Changing a nanobody against a bacterial integron gene cassette protein

The surface this nanobody covers is made of several loops, part of a helix and a stretch of strand, and it mixes greasy patches with charged side chains. The target is an integron gene cassette protein from bacteria.

Target sequence: MPESREQLDAMISPRYGVLPGMREGAFVECCNKPGAMVEIEALIPAYLAGTMWCGAWRFYVIDPDNSVRFVLQTTRADRPKTVKTIIGAMNLISHLGPHKLSLPTGPW

Starting nanobody: QVQLVESGGGLVQAGGSLRLSCVVSGSTFSDYWMGWYRQAPGKQRELVAAIYERGSTNYVDSVKGRFTISKDNAKKTVYLQMNSLKPEDTADYFCNLYDFGSTITGVWGQGTQVTVSS

Predicted structure:
Amino acid sequence: MPESREQLDAMISPRYGVLPGMREGAFVECCNKPGAMVEIEALIPAYLAGTMWCGAWRFYVIDPDNSVRFVLQTTRADRPKTVKTIIGAMNLISHLGPHKLSLPTGPW
Amino acid sequence: QVQLVESGGGLVQAGGSLRLSCVVSGSTFSDYWMGWYRQAPGKQRELVAAIYERGSTNYVDSVKGRFTISKDNAKKTVYLQMNSLKPEDTADYFCNLYDFGSTITGVWGQGTQVTVSS
């Protein structure tokens, strides 16, 4: 699996097309709209690095009012946020409201 | 309420150019996410160009280098400059706007048809 940030970025960059995107504040607010749907995508198989479970997850919200599917973006750039640890994924999930979510273990 | 009106479509020969406009009315002038989508008959609507909240832009590979998205905040207008048009670009073109400055509010325009003949 990836040995560096650059290697990880290279593994997932070819799948980085043009996507509608939101930074976290708007993303969380959209997730709390009645009828919003949250989706989680695993870009690579989850793997154990030392004692930490790692991967590459993207989060999406489908706006119930217009059916546009937005990817969560990084706070510093207009590009998809890739969540790299299971702890990071769980911390984010805890802020998204009462959704029943499955964290996929790979791009199956 | 917020309304979007697209214009600038039409019939053009391959290799030609068109400039689409999306005029925004009834909204605050906060930073926007804006996307141009297109939909050919029998196909799914696809995002072809986006301008993000911070002003950066991105494009689907098939239009990169040929299409340019831009905005004019004074005129409340988003543009799509389409150069080197190909028959494959034939579609209805729609603008989509989200205002992230308050309530997360999205709206679609009614569309403008672009037809590129060979």

Residues are numbered sequentially along each chain, without an antibody numbering scheme. All structures and binding effects described here come from computer prediction, and none from a laboratory experiment.

At the start, the binder's CDR2 loop faces target loop residues V18, L19, R23, R76 and D78. Its CDR3 loop spans the target's helix at A26 and E29 and the strand residues D63, V68 and F70. Each design is made from the best design so far and compared with it, beginning with the starting nanobody.

1. Q: Do the changes A50->I + I104->L + V107->N increase binding, decrease it or leave it unchanged? A: Predicted binding decreases sharply, and they are dropped. Binder I104, in CDR3, packs against A26 and E29 of the target's helix, while its backbone hydrogen-bonds to target K33. Binder A50 and V107 only graze target V18 and N66. The variant has no reliable docked position, so its new contacts are unknown. Leucine branches differently from isoleucine and may fit the helix less well, but any of the three changes could be responsible.

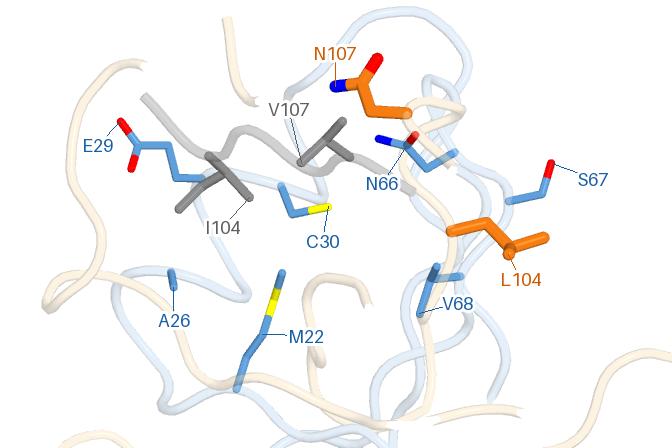
I104->L and V107->N overlaid on the earlier pose near target A26, E29 and N66, with old side chains gray, new ones orange and target residues blue. In every panel, a dashed line is a polar contact in that particular model; only those that persist from model to model count as bonds in the text.

2. Q: With S56->N, does the binder become less sticky toward the target? A: Yes, it is predicted to be much less sticky, and the change is not kept. Binder S56, in CDR2, lies against target D78 and hydrogen-bonds to it, a natural pairing of hydroxyl and carboxylate. Asparagine can also donate a hydrogen bond, yet the model cannot place this variant with confidence. The contacts do not explain so large a loss.

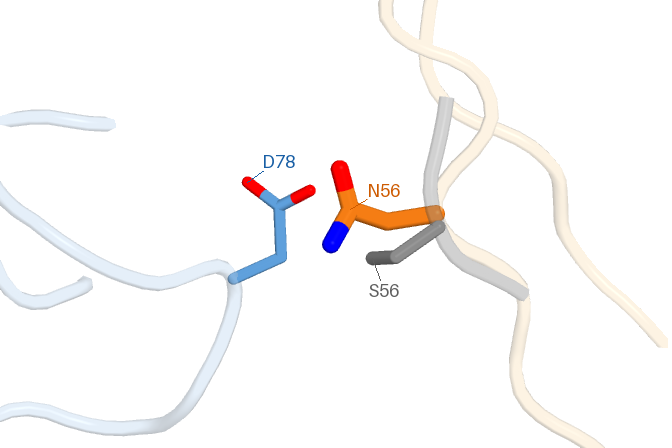
S56->N beside target D78, overlaid on the earlier pose.

3. Q: Is W33->Y + Y98->D + V107->N worth synthesizing if my goal is tighter binding? A: No, it is predicted to bind far worse and is set aside. Binder W33, in CDR1, rests on target P20 and F70. Binder Y98, in CDR3, lies across target D63, V68 and F70 and hydrogen-bonds to D63, while binder V107 is peripheral. No dependable complex emerges. Aspartate at 98 would remove the ring and put a negative charge near target D63, a plausible cause that this combination cannot isolate.

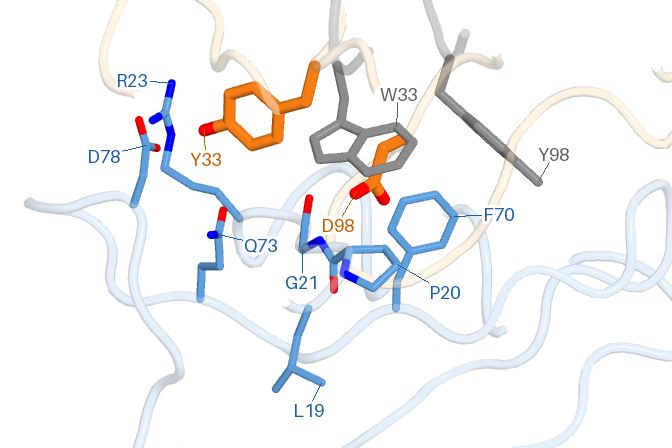
Y98->D and W33->Y overlaid on the earlier pose, with target P20 and F70 among the residues drawn.

4. Q: Is Y52->N + N96->S + F100->V harmful or helpful to the complex? A: Very harmful, by prediction, so the starting design stays. Binder Y52, in CDR2, hydrogen-bonds to the backbone of target L19 and leans on target Q73 and D78. In CDR3, binder F100 covers target M22 and A26, and N96 just brushes target V68. The variant finds no convincing pose. Replacing two aromatic rings with short side chains probably leaves gaps, though their separate costs are unknown.

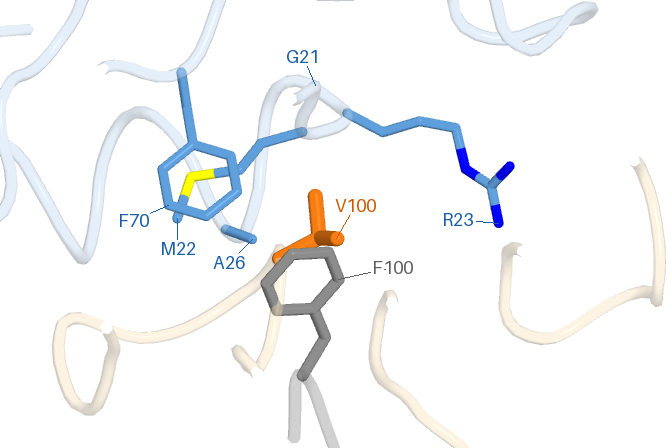
F100->V overlaid on the earlier pose near target M22, A26 and F70.

5. Q: How would you classify the effect of A50->Y + N58->D + G106->R on binding? A: Greatly decreased in the prediction, and none is retained. Binder A50 and N58, both in CDR2, sit by target V18, with N58 making the firmer contact. The backbone of binder G106, in CDR3, hydrogen-bonds to target N66. The variant's placement is uncertain. Large side chains replacing alanine and glycine could crowd the interface, and aspartate is a poor partner for a greasy valine, but the effects cannot be separated.

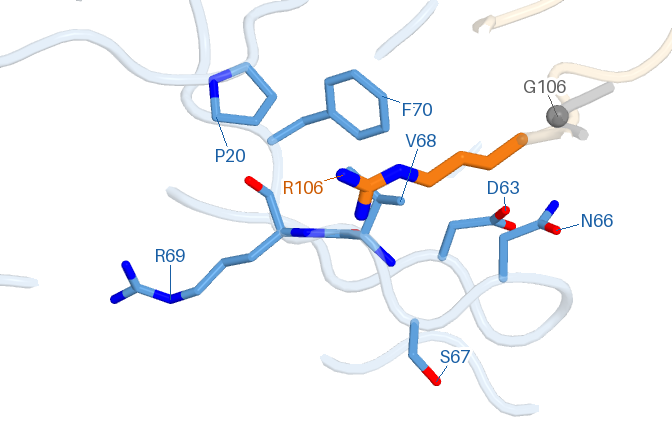
G106->R overlaid on the earlier pose near target D63, N66 and V68.

6. Q: Does T105->K make the binder less sticky? A: No, it is predicted to be about equally sticky, so the starting design remains the best design so far. Binder position 105 is in CDR3, but neither threonine nor lysine makes a lasting contact with the target. The added charge presumably has no partner to attract or repel.

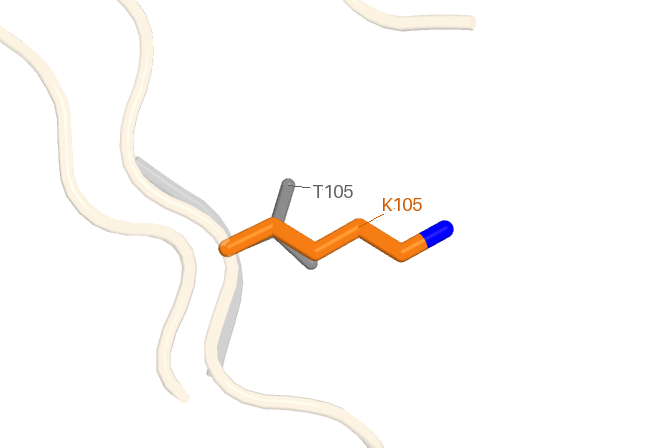
T105->K, with no target residue close enough to be drawn.

7. Q: For tighter binding, is R54->N worth making? A: No, predicted binding is far worse, and arginine stays. Binder R54, in CDR2, packs against target R23, R76 and D78 and hydrogen-bonds to the target backbone at T75 and R76. Its positive charge is close to that of target R23, so removing it might seem attractive. Yet the asparagine variant does not dock convincingly. Arginine's reach and hydrogen bonds may outweigh the repulsion in this design.

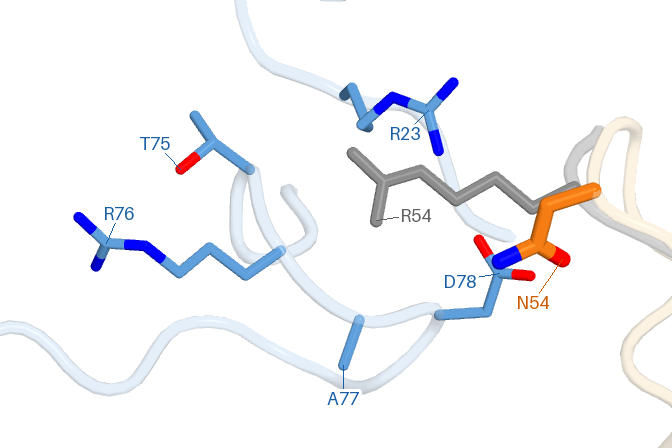
R54->N overlaid on the earlier pose near target R23, T75, R76 and D78.

8. Q: Does G55->R + S56->T + Y59->K harm or help the complex? A: It is predicted to do great harm and is discarded. In the binder's CDR2, G55 skims target D78, S56 hydrogen-bonds to it, and Y59 lightly touches target V18. No trustworthy pose results, although threonine keeps a hydroxyl and arginine could in principle pair with D78. Losing glycine's flexibility may distort the loop, but this is not tested alone.

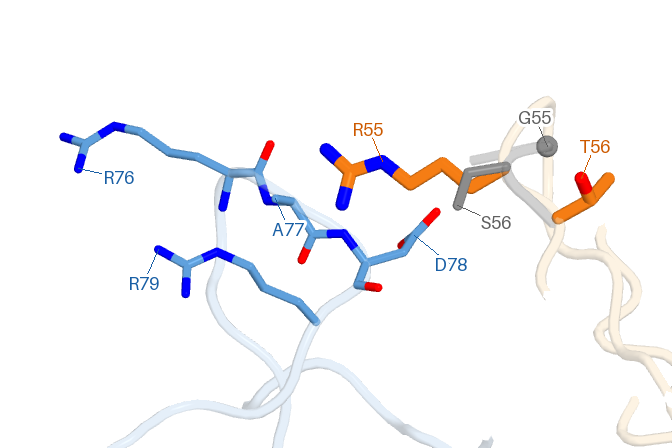
G55->R and S56->T overlaid on the earlier pose near target R76, D78 and R79.

9. Q: Is binding increased, decreased or unchanged by Y52->R + R54->H + N58->M? A: Computed binding falls steeply, and the changes are dropped. They replace three CDR2 contacts at once: binder Y52 with target L19, Q73 and D78, binder R54 with the target loop around R76, and binder N58 with target V18. The new arrangement cannot be modelled reliably. Histidine, like asparagine, may be too short at 54, though the other changes could matter as much.

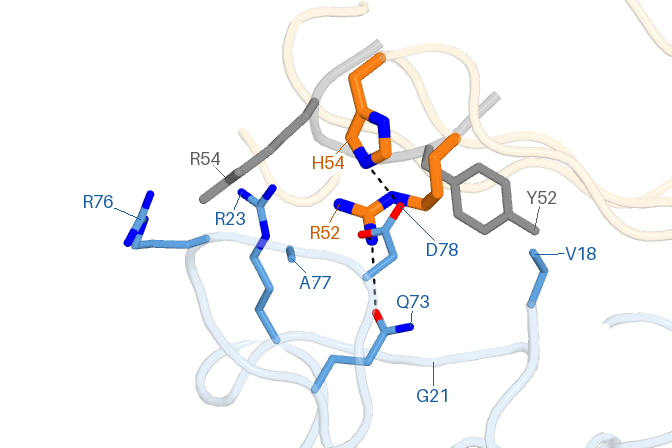
Y52->R and R54->H near target R23, Q73, R76 and D78.

10. Q: With Y52->F, is the binder less sticky toward the target? A: Yes, far less in the model, so tyrosine is retained. Phenylalanine keeps the ring that packs on target Q73 and D78 but lacks the hydroxyl, and the variant has no settled pose. This suggests that binder Y52's hydrogen bond to the target backbone at L19 matters, and that a ring alone is not enough.

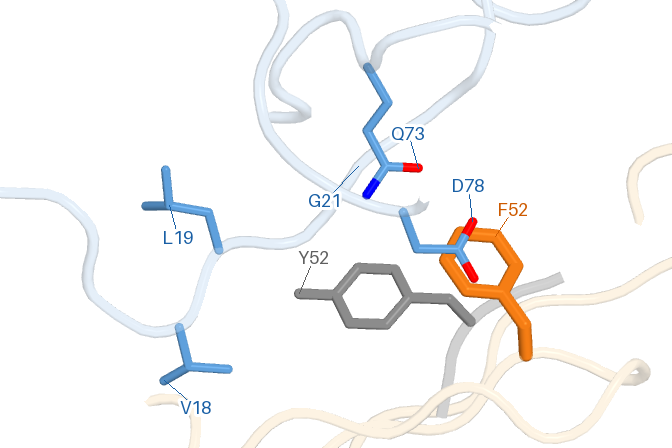
Y52->F overlaid on the earlier pose near target L19, G21, Q73 and D78.

11. Q: Would Y52->H be worth synthesizing for a tighter grip? A: No, it is expected to bind much worse and is not adopted. Histidine offers both a ring and hydrogen bonding, but again no credible complex forms. Being shorter than tyrosine, it may be unable to reach the target backbone while lying against target Q73.

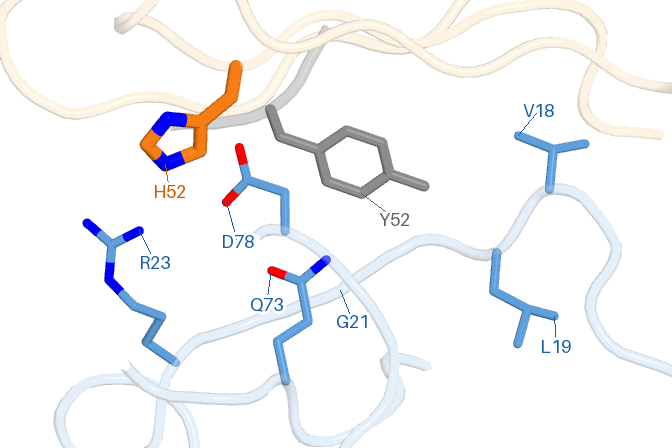
Y52->H overlaid on the earlier pose near target L19, G21, Q73 and D78.

12. Q: Is W33->L + S56->N + I104->V harmful or helpful? A: Helpful, according to the prediction, and this becomes the best design so far. Binder L33 keeps tryptophan's contact with target P20 but loses target F70. Binder N56 packs on and hydrogen-bonds to target D78, as serine did. Binder V104 still rests on target A26 and E29, and its backbone now bonds to E29 as well as target K33, perhaps because a smaller side chain lets CDR3 settle closer.

Elsewhere, binder Y52 shifts its backbone hydrogen bond from target L19 to G21, and binder W108 gains one to the backbone of target N66. Target R23 loses its salt bridge with binder E53 and its packing with binder R54. No single change can take the credit. S56->N was very unfavorable alone, so its effect seems to depend on the accompanying changes.

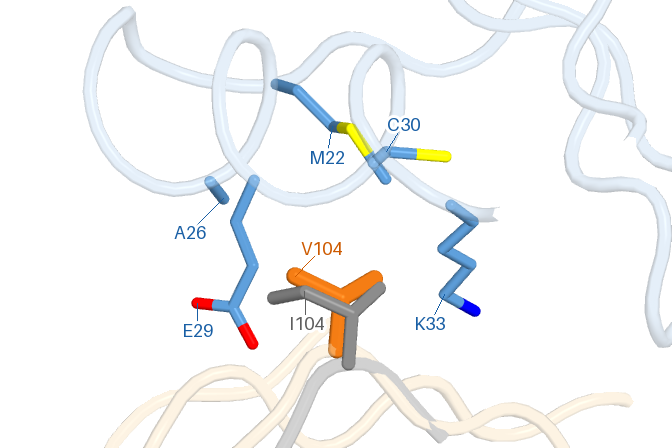
I104->V beside target A26, E29, C30 and K33.

13. Q: Does F29->S increase binding, decrease it or leave it unchanged? A: Predicted binding increases, and the change is carried forward into a new best design so far. Binder position 29, in CDR1, makes no stable target contact with either side chain. The gains appear elsewhere: binder E53 recovers its salt bridge with target R23, binder N58 packs on target V18, and binder Y98 adds a hydrogen bond to target N66. Removing the bulky ring may let the loops rearrange, but direct contacts do not reveal the cause.

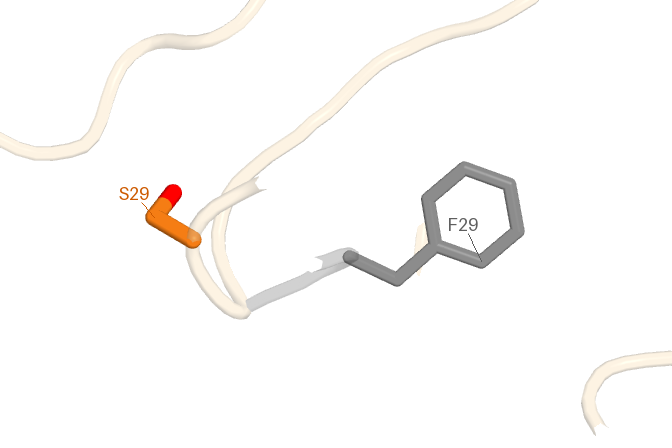
F29->S with the two designs superimposed and no target residue close enough to be drawn.

14. Q: Does the binder become less sticky with E53->D? A: No, it is modelled as about equally sticky, and glutamate stays. Binder E53, in CDR2, forms a salt bridge with target R23, whereas the shorter aspartate hardly reaches it. That bridge therefore seems dispensable here, possibly because binder D31 also pairs with R23 in the best design so far.

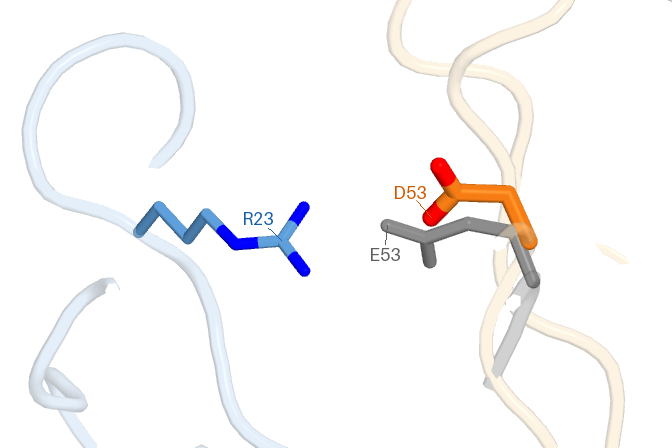
E53->D beside target R23.

15. Q: If I want tighter binding, should I make F100->H + T103->G + G106->S? A: No, the prediction is far worse, and the set is dropped. In CDR3, binder F100 sits on target M22 and A26, T103 grazes target E29, and the G106 backbone bonds to target N66. The variant cannot be docked with confidence. Polar histidine may suit the greasy patch poorly, and moving a glycine could reshape the loop, but neither idea is tested separately.

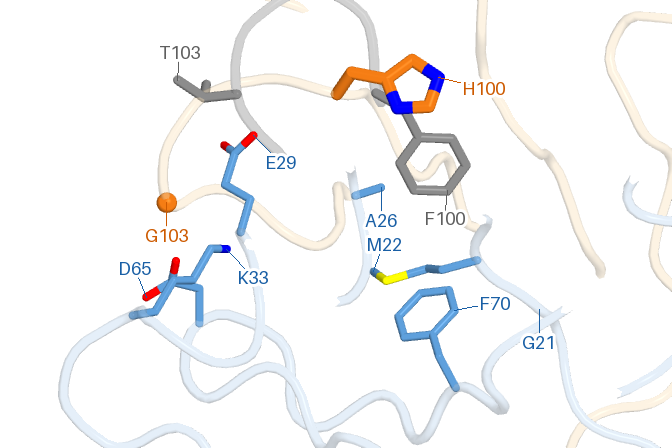
F100->H and T103->G overlaid on the earlier pose near target M22, A26 and E29.

16. Q: Is Y52->D harmful or helpful to the complex? A: It is predicted to be very harmful and is not kept. Binder Y52 now hydrogen-bonds to the backbone of target G21 and to target Q73, on which it also packs. With aspartate, no clear pose remains. Like the other replacements tried here, it lacks tyrosine's hydroxyl at the tip of a flat ring, which is probably what this site needs.

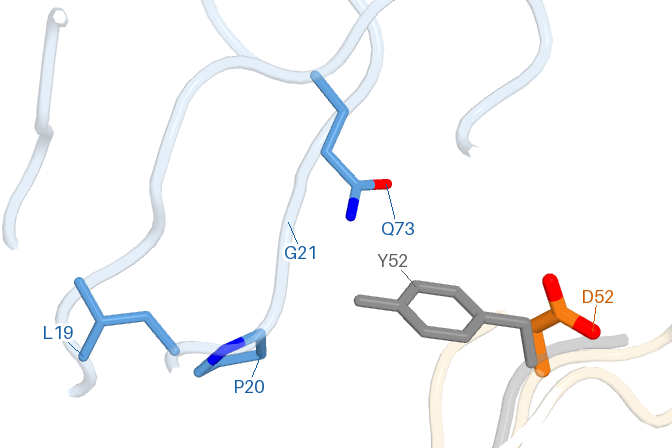
Y52->D overlaid on the earlier pose near target L19, P20, G21 and Q73.

The best design overall is design 13, carrying F29->S + W33->L + S56->N + I104->V. It is predicted to bind far better than the starting nanobody, although its modelled interface is only moderately confident.

Final nanobody: QVQLVESGGGLVQAGGSLRLSCVVSGSTSSDYLMGWYRQAPGKQRELVAAIYERGNTNYVDSVKGRFTISKDNAKKTVYLQMNSLKPEDTADYFCNLYDFGSTVTGVWGQGTQVTVSS

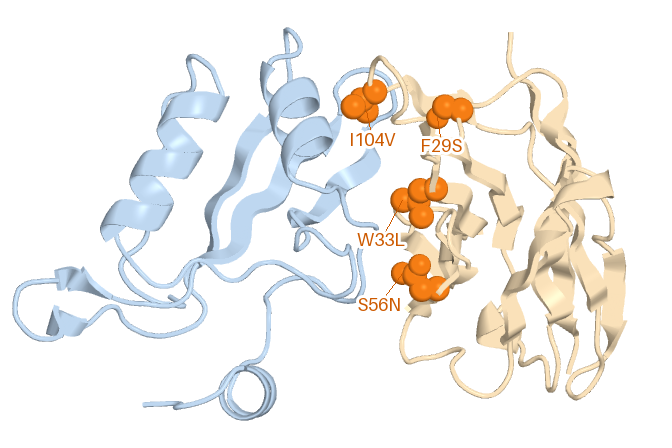
The whole final complex, with the target pale blue, the binder pale orange and the side chains that differ from the start as orange spheres.

What does this target want from a binder? The predictions most clearly favor tyrosine at binder position 52, bonding to the target's G21 backbone and Q73. They also favor aromatic residues at 98 and 100, though these were only changed in combinations. Binder Y98 spans target D63, N66, V68 and F70, and binder F100 covers target M22 and A26. A compact valine at binder 104 fits the helix, with backbone bonds to target E29 and K33, while binder G106 and W108 hold target N66. Binder L47 and N58 cover target V18, and the acidic binder residues D31 and E53 meet target R23.

The predictions argue against replacing Y52, shortening R54 in the starting design, or making S56->N alone. Combinations that remove the CDR3 rings or replace G106 also fare badly. Lysine at 105 and aspartate at 53 are tolerated without predicted gain, whereas serine at 29 is favored despite making no steady contact with the target.